# Mutating a minibinder against a polysaccharide deacetylase

The target is poly-beta-1,6-N-acetyl-D-glucosamine N-deacetylase from Actinomycetes, or possibly one domain of it: MHILMYHRLGGLPGPMSIPLAAFTAQMRLLAEGPYRALTVADLHRAVRAGRLPGRNAVLITFDDGYLDTITDALPVLDACGLPAAMAVCGGYLSPDTLPRRTPHSSQRFADAAQVLRWRDSGRDVASHSYTHPALPPLSDAALAWQTAVDHEVLTSLLGEPPALFAYPYGAHDERVREVVARLYPMALATDERHAPNAGRPHVLPRIQVSPHWDLEAFRAALATDADPRTAQHAATQAGHRRIEGPR

The starting binder has 66 residues: MKRSKRDELFDLVREFAKLFRKYKNSGNPEVKKMFRQMDEMLDKTDPDDDEVIELLARLIKALRQQ

Computed backbone of the complex, before any changes:
Amino acid sequence: MHILMYHRLGGLPGPMSIPLAAFTAQMRLLAEGPYRALTVADLHRAVRAGRLPGRNAVLITFDDGYLDTITDALPVLDACGLPAAMAVCGGYLSPDTLPRRTPHSSQRFADAAQVLRWRDSGRDVASHSYTHPALPPLSDAALAWQTAVDHEVLTSLLGEPPALFAYPYGAHDERVREVVARLYPMALATDERHAPNAGRPHVLPRIQVSPHWDLEAFRAALATDADPRTAQHAATQAGHRRIEGPR
Amino acid sequence: MKRSKRDELFDLVREFAKLFRKYKNSGNPEVKKMFRQMDEMLDKTDPDDDEVIELLARLIKALRQQ
């Protein structure tokens, strides 16, 4: 199976921002092609069964909890009938948790009410730590704070604990994985040297969707064994053929 | 029963987080101040584990008296 990683839609160009038209074409391809889009519950059942679905299975994920996931991605997901998961940071969601962070100036995060609208639409919410630090450099106390506090904040918001965690920056080590595993049955990584597998439920790698991918590059990434490096290479080769074509 | 300091810190943070979840809407302003106090302690570059354990133990005791 392939796990897709999105961050922002539209806005300023950058490696983490996908044009809305490109995202729309990608979602239509998933909805109309031979793909099966999964919920977090589908993934959790497969992990417990010890076997993930085949290569046409896809989990659609969004990191960081940006407001444009709700204003821009959700209408497209609705039109295509697709499930998805959004990994959020509890420190940005609610005045009830008295976060020490100040509001950011150039990017808007979804608030608690907007995250609940996402959940009420039939989509999933995952944890992305309390305030999105890289976890491996943290003290044991700070690591526990970033993980266990977010778990309780999101449990309070959602009425049930999230089943899925996503490591900020994809950064993890043995200690971090052990702490996360005490709270979450599954965790998403990023650029690993393997495909997702049920035997490593706390190191499920994701394919970062590039703003430079045309639809052919996106399709080529999904035709691989879901190893993120193999998928990125296949997409780049497809994009080079188009770039180097006739003037 | 003896545990590592890492396990003790995790258990204390988790217990504090559960008690905060239980009492955050109680109307007692001290509950939210306790959360801020922990957040500020853990924002230090290299927080001392024994100071964190001591603070958590005091805050958990106070929350249990709610």

The target site is mostly helical. Trp145, Ala141, Ala144, Val149, Val179 and Leu183 form a hydrophobic surface, bordered by charged Arg100, Asp140, Glu152 and Arg182. The binder lays its first helix along this surface and brings its second against Trp145. Throughout, residues numbered above 66 belong to the target, and the rest to the binder.

All structures and shifts in binding here come from computation, not experiment. Each mutant is compared with the template, the best design so far, which changes only when a mutant beats it.

## p.Leu9Gln

Predicted affinity is lower with p.Leu9Gln. Leucine in the binder's first helix rests against target Ala141, whereas glutamine only grazes it and Asp140. A polar amide is probably a poorer partner for alanine's methyl group.

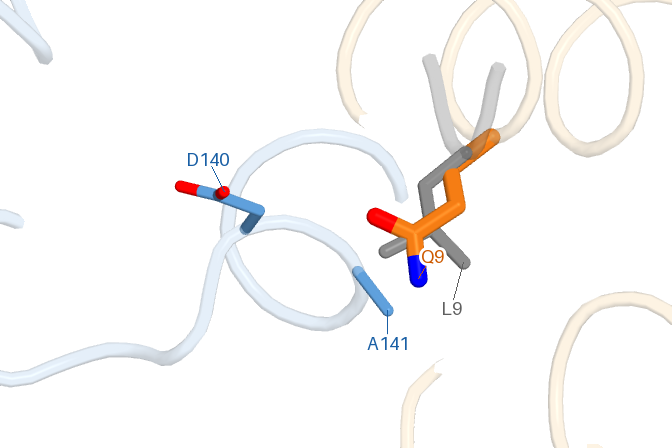
The p.Leu9Gln mutation beside Asp140 and Ala141, with the old side chain gray, the new one orange and target residues blue. These views use one predicted model apiece and draw its polar contacts as dashes; the discussion ignores those that don't recur across predictions.

## p.Asp7Glu, p.Arg14Gly, p.Lys24Glu and p.Lys32Glu

Together, these mutations give much lower predicted affinity. Position 7 loses its salt bridge to target Arg182, position 14 its packing against Ala148 and Leu183, and loop position 24 its hydrogen bond to Ser156. Position 32 has no lasting contact either way. Glycine may also loosen the first helix, but the effects cannot be separated.

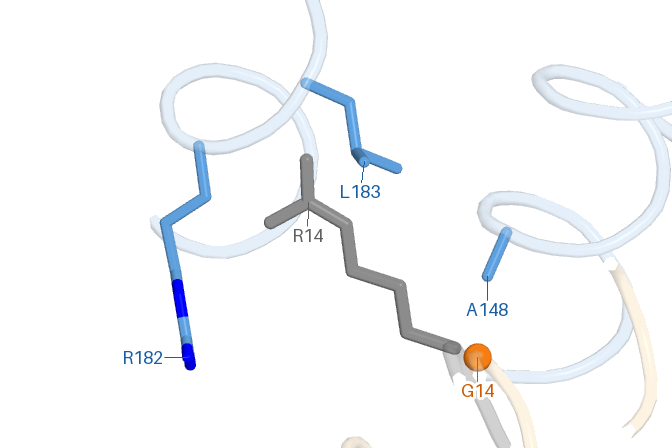
The p.Arg14Gly mutation with target Ala148, Arg182 and Leu183.

## p.Phe20Leu

The p.Phe20Leu mutant has lower predicted affinity. Neither side chain holds a steady target contact, so direct packing does not explain this. Binder Phe35 loses touch with target Tyr130, hinting that the ring at position 20 helps arrange its neighbors.

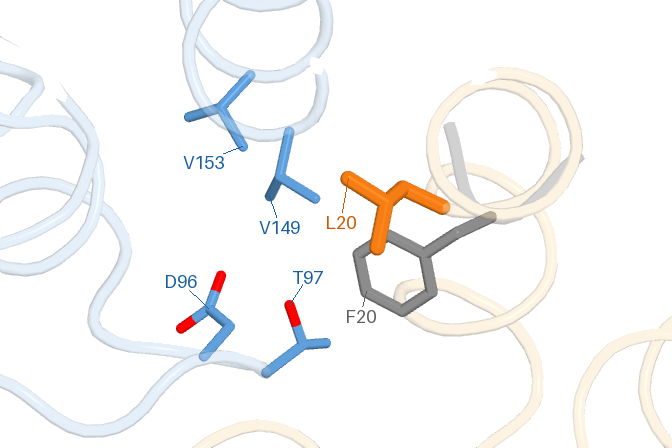
The p.Phe20Leu mutation with target Thr97, Val149 and Val153.

## p.Leu9Phe

With p.Leu9Phe, predicted affinity falls sharply. The ring keeps leucine's contact with target Ala141 and adds Asp140, so lost contact is not the explanation. A rigid aromatic group may fit this spot poorly.

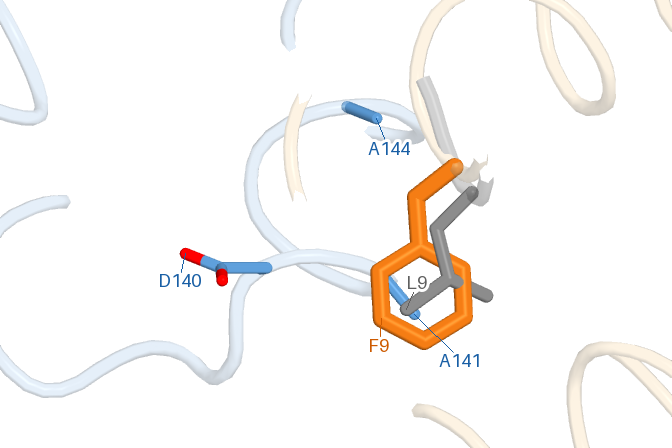
The p.Leu9Phe mutation near target Asp140, Ala141 and Ala144.

## p.Arg14Val, p.Lys18Arg, p.Leu42Tyr and p.Val52Leu

Predicted affinity is far lower for this combination. In the second helix, Tyr42 leaves target Ala141, stays against Trp145 and gains hydrogen bonds to Thr131 and Gln146. Val14 only brushes Ala148 and misses Leu183, while Arg18 and Leu52 keep their predecessors' partners. The new hydrogen bonds apparently cannot offset the combined costs.

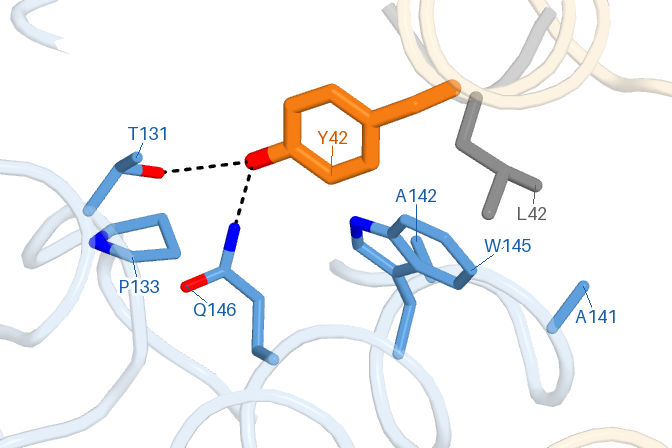
The p.Leu42Tyr mutation among target Thr131, Ala141, Trp145 and Gln146.

## p.Arg6Tyr

On its own, p.Arg6Tyr lowers predicted affinity greatly. Arginine, early in the first helix, forms a salt bridge with target Asp140 and lies against Arg175. Tyrosine touches Asp140, Val179 and Arg182 without pairing charges. Either the missing charge or the stiff, broad ring could be responsible.

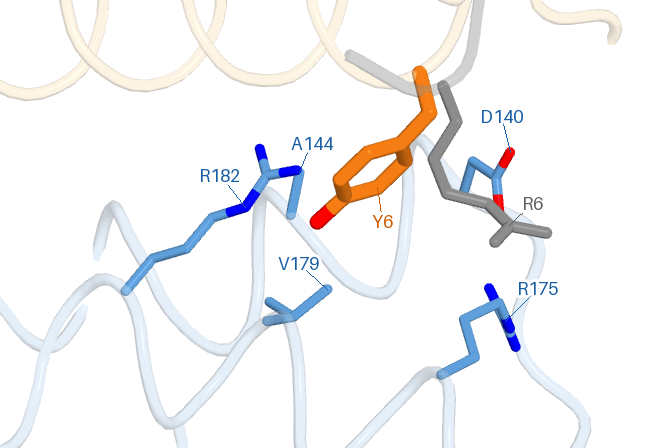
The p.Arg6Tyr mutation with target Asp140, Arg175, Val179 and Arg182.

## p.Lys18Tyr

Predicted affinity drops with p.Lys18Tyr. Lysine lies against target Glu152, which tyrosine scarcely reaches, and binder Arg14 slips off Ala148. A flexible, positive side chain plausibly suits this acidic neighbor better.

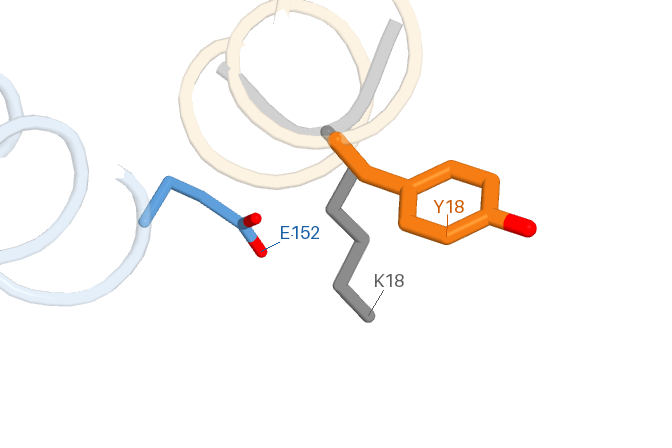
The p.Lys18Tyr mutation beside target Glu152.

## p.Val13Thr

Predicted affinity is higher with p.Val13Thr, and this mutant becomes the template. Threonine has nearly valine's shape and sits against the same target residues, Ala144 and Trp145. Elsewhere, binder Asp39 gains packing against Trp145, while Arg14 loses Ala148. No hydrogen bond from the new hydroxyl to the target appears, so the contacts leave the gain largely unexplained.

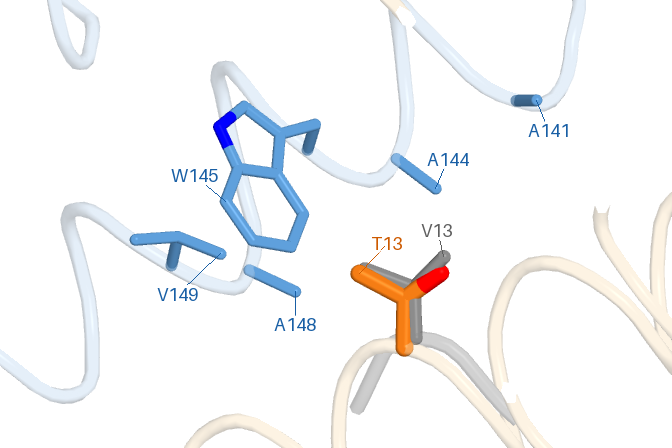
The p.Val13Thr mutation near target Ala144 and Trp145.

## p.Asp43Gln

Introducing p.Asp43Gln lowers predicted affinity. In the template, this second-helix aspartate forms salt bridges with target Arg100 and Arg101. Neutral glutamine makes no lasting contact, and the lost attraction is the likely cost.

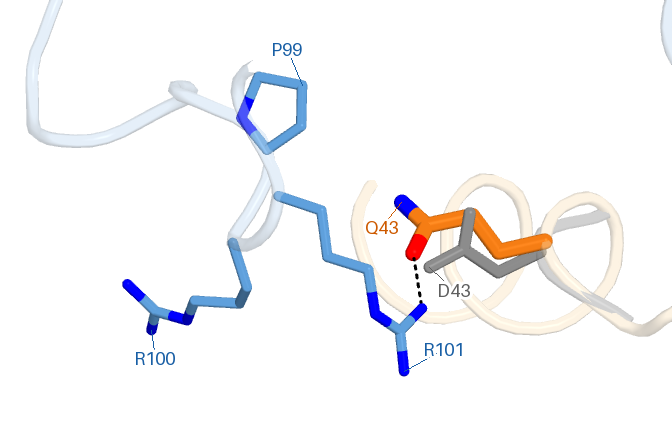
The p.Asp43Gln mutation with target Pro99, Arg100 and Arg101.

## p.Phe16Val, p.Lys24Met, p.Met38Pro and p.Asp39Met

This set leaves predicted affinity much lower. Around target Trp145, Val16 offers a smaller side chain, Pro38 loses contact, and Met39 cannot keep aspartate's hydrogen bond. Met24 picks up Thr97, but binder Phe35 leaves Tyr130 and Val149. Proline may distort the second helix, though this mutant does not isolate its effect.

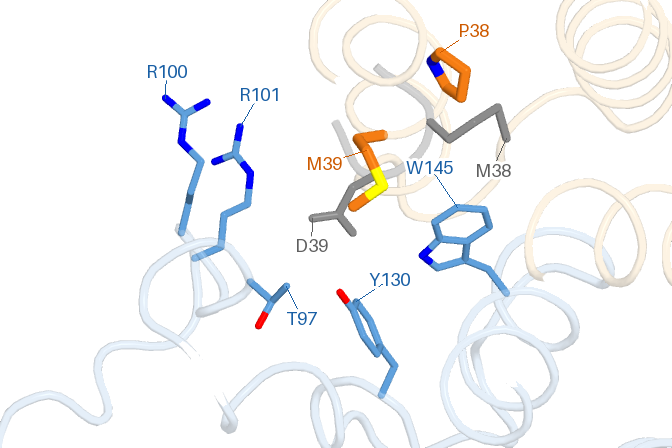
The p.Asp39Met and p.Met38Pro mutations near target Arg100, Tyr130 and Trp145.

## p.Arg21Met, p.Leu42Val, p.Asp43Gln and p.Thr45Asp

These mutations raise predicted affinity, and all four join the template. Met21 trades arginine's salt bridge with target Glu152 for packing against Glu152 and Val153, keeping Ser156, and binder Arg14 takes over the salt bridge. Val42 retains Ala141 and Trp145, while loop position 45 stays out of contact.

Gln43 again gives up the bridges to Arg100 and Arg101. Since that was unfavorable alone, the other mutations probably compensate, although none can be credited individually.

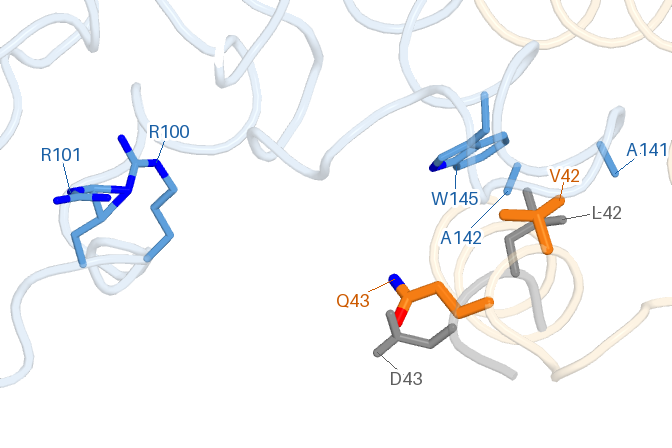
The p.Leu42Val and p.Asp43Gln mutations with target Arg100, Arg101, Ala141 and Trp145.

## p.Arg6Met

Predicted affinity is about unchanged with p.Arg6Met, so the template keeps arginine. Methionine gives up the salt bridge to target Asp140, but avoids the like charge of Arg175 and nestles against Asp140, Ala144 and Val179. These effects may cancel. Tyrosine's result on the earlier template therefore looks more like a problem of shape than of charge.

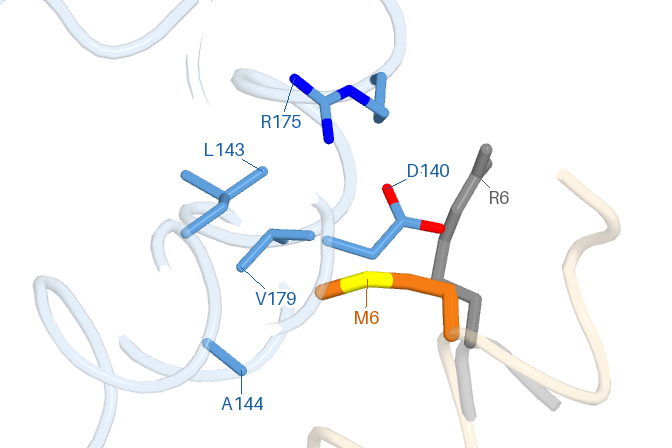
The p.Arg6Met mutation among target Asp140, Ala144, Arg175 and Val179.

## p.Phe10Lys, p.Ala17Asp, p.Phe35Glu and p.Asp39Glu

Predicted affinity plunges for this mutant, which cannot be placed reliably on the target. In the template, Phe10 covers target Ala144, Val179, Arg182 and Leu183, Ala17 meets Val149 and Glu152, and Phe35 touches Tyr130, Trp145 and Val149. Burying charges on these largely nonpolar surfaces is probably costly. Lengthening Asp39 could also disturb its hydrogen bond to Trp145.

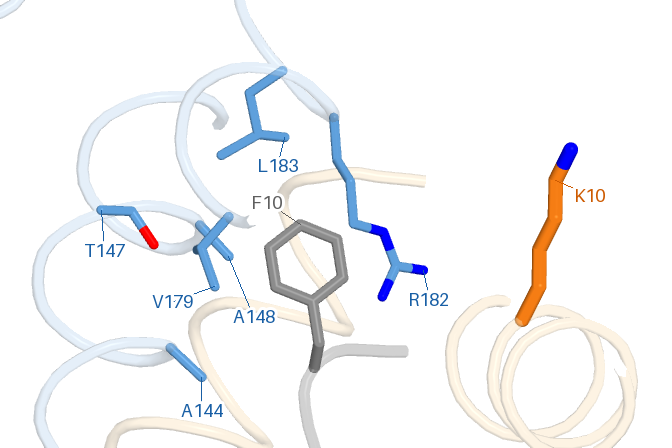
The p.Phe10Lys mutation, overlaid on the template's pose, with target Ala144, Val179, Arg182 and Leu183.

## p.Arg6Met, p.Leu9Glu, p.Met21Phe and p.Phe35Met

Combining these gives far lower predicted affinity. Glu9 puts a negative charge beside target Asp140, and Met35 keeps Trp145 but loses Tyr130 and Val149. Phe21 retains methionine's partners, although the bridge from binder Arg14 to Glu152 disappears. Because p.Arg6Met is tolerated alone, suspicion falls on the others.

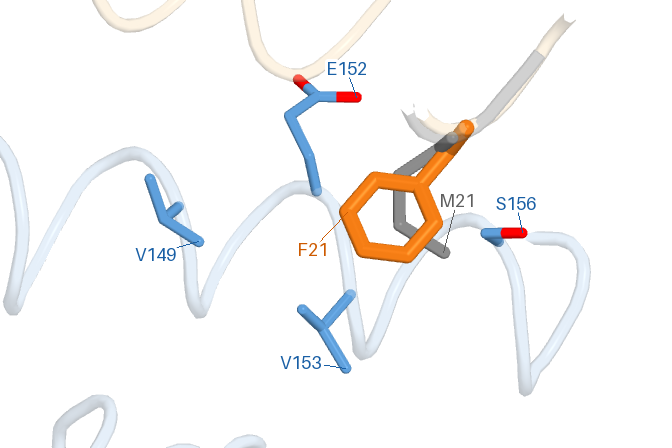
The p.Met21Phe mutation near target Glu152, Val153 and Ser156.

## p.Thr13Tyr, p.Ala17Tyr, p.Met21Asn and p.Asp39Phe

Here predicted affinity is lower. Tyr13 adds a hydrogen bond to the backbone of target Ala141, Tyr17 moves from Val149 to Val153, and Phe39 gains Tyr130 but loses the hydrogen bond to Trp145. Asn21 merely skims Ser156, and binder Arg6 shifts toward Glu178. The added rings may nudge the binder out of its previous fit.

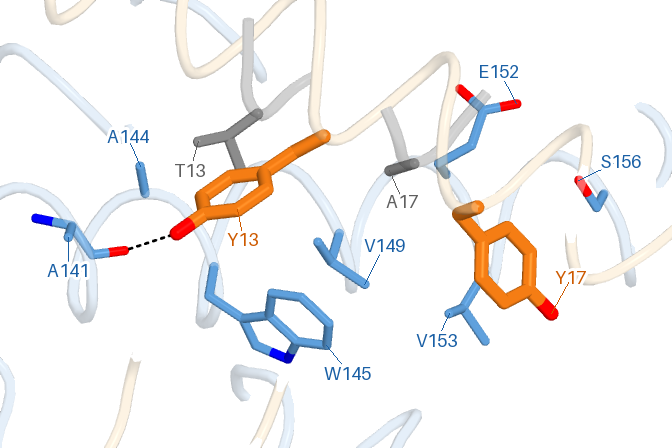
The p.Thr13Tyr and p.Ala17Tyr mutations with target Ala141, Trp145, Glu152 and Val153.

## p.Arg14Ala

The p.Arg14Ala mutant roughly matches the template's predicted affinity and is not carried forward. Alanine loses the salt bridge to target Glu152 and most of the packing against Ala148 and Leu183. Binder Phe10 now reaches Ala148, and Phe35 reaches Leu98, which may compensate.

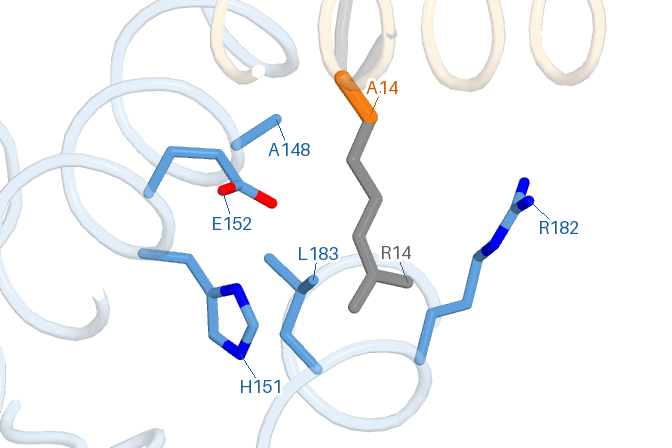
The p.Arg14Ala mutation beside target Ala148, Glu152 and Leu183.

## p.Arg6Ala, p.Phe10Tyr, p.Phe16Tyr and p.Met38Arg

Predicted affinity is much lower with this group, and the modelled pose is too uncertain to assign contacts. Ala6 removes the charge that pairs with target Asp140. The other mutations add polar groups where Phe10 meets Val179 and Leu183 and where Phe16 and Met38 meet Trp145. Those groups may be hard to bury, but no single cause is established.

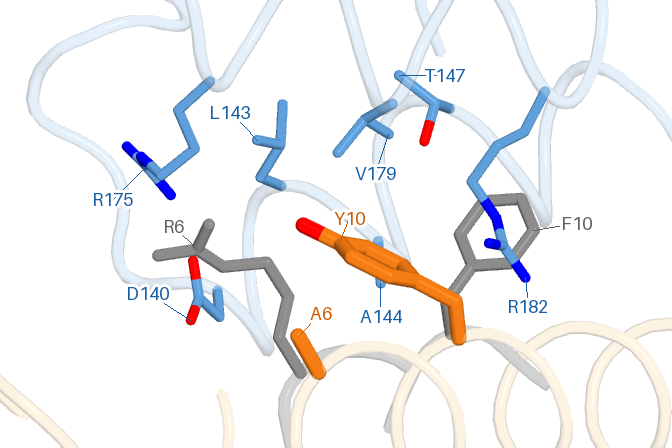
The p.Phe10Tyr and p.Arg6Ala mutations, overlaid on the template's pose, with target Asp140, Ala144, Val179 and Arg182.

## p.Arg14Ser

With p.Arg14Ser, predicted affinity holds about steady, and the template stays. Serine only grazes target Ala148 and Glu152, losing arginine's salt bridge, while binder Phe10 again picks up Ala148. As with alanine, the result suggests that Arg14's contacts are dispensable in this template.

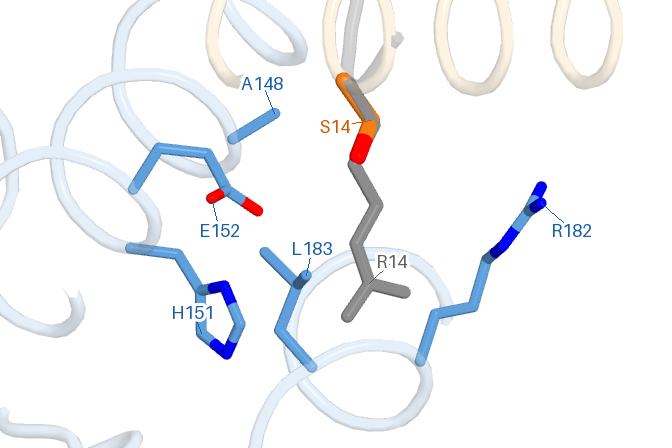
The p.Arg14Ser mutation beside target Ala148, Glu152 and Leu183.

## The resulting binder

The best design overall is: MKRSKRDELFDLTREFAKLFMKYKNSGNPEVKKMFRQMDEMVQKDDPDDDEVIELLARLIKALRQQ

It carries p.Val13Thr, p.Arg21Met, p.Leu42Val, p.Asp43Gln and p.Thr45Asp. Its predicted affinity is much higher than the starting binder's, and its interface is modelled with confidence.

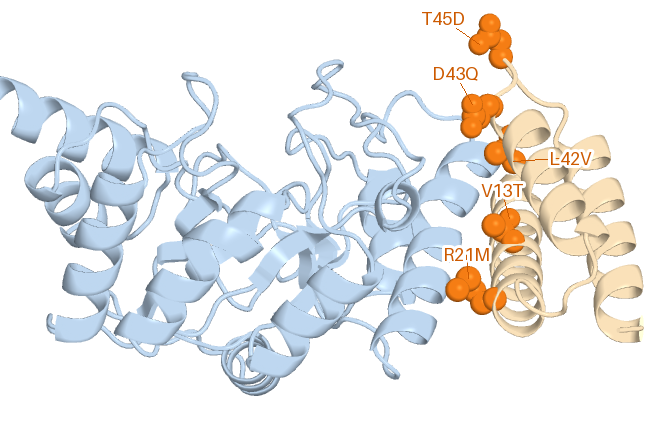
The final complex, with the target pale blue, the binder pale orange and the mutated side chains as orange spheres.

## What this target wants

The predictions favor a snug, mostly nonpolar binder face. Phe10 covers the target's Val179 and Leu183 patch, while Phe16, Phe35, Met38 and Val42 surround Trp145 and Asp39 hydrogen-bonds to it. Small Ala17 and flexible Met21 continue the surface toward Val153. Support for these choices comes from contacts and combined mutations, so their individual weights are uncertain.

Single mutations favor leucine at binder position 9, threonine at 13, lysine at 18 and phenylalanine at 20. They also favor aspartate at 43, even though the best design carries glutamine. Position 6 accepts flexible arginine or methionine, and position 14 tolerates alanine or serine.

The predictions argue against aromatic rings at 6, 9 and 18, polar residues at 9 and, less directly, charges on the hydrophobic face or proline in the second helix.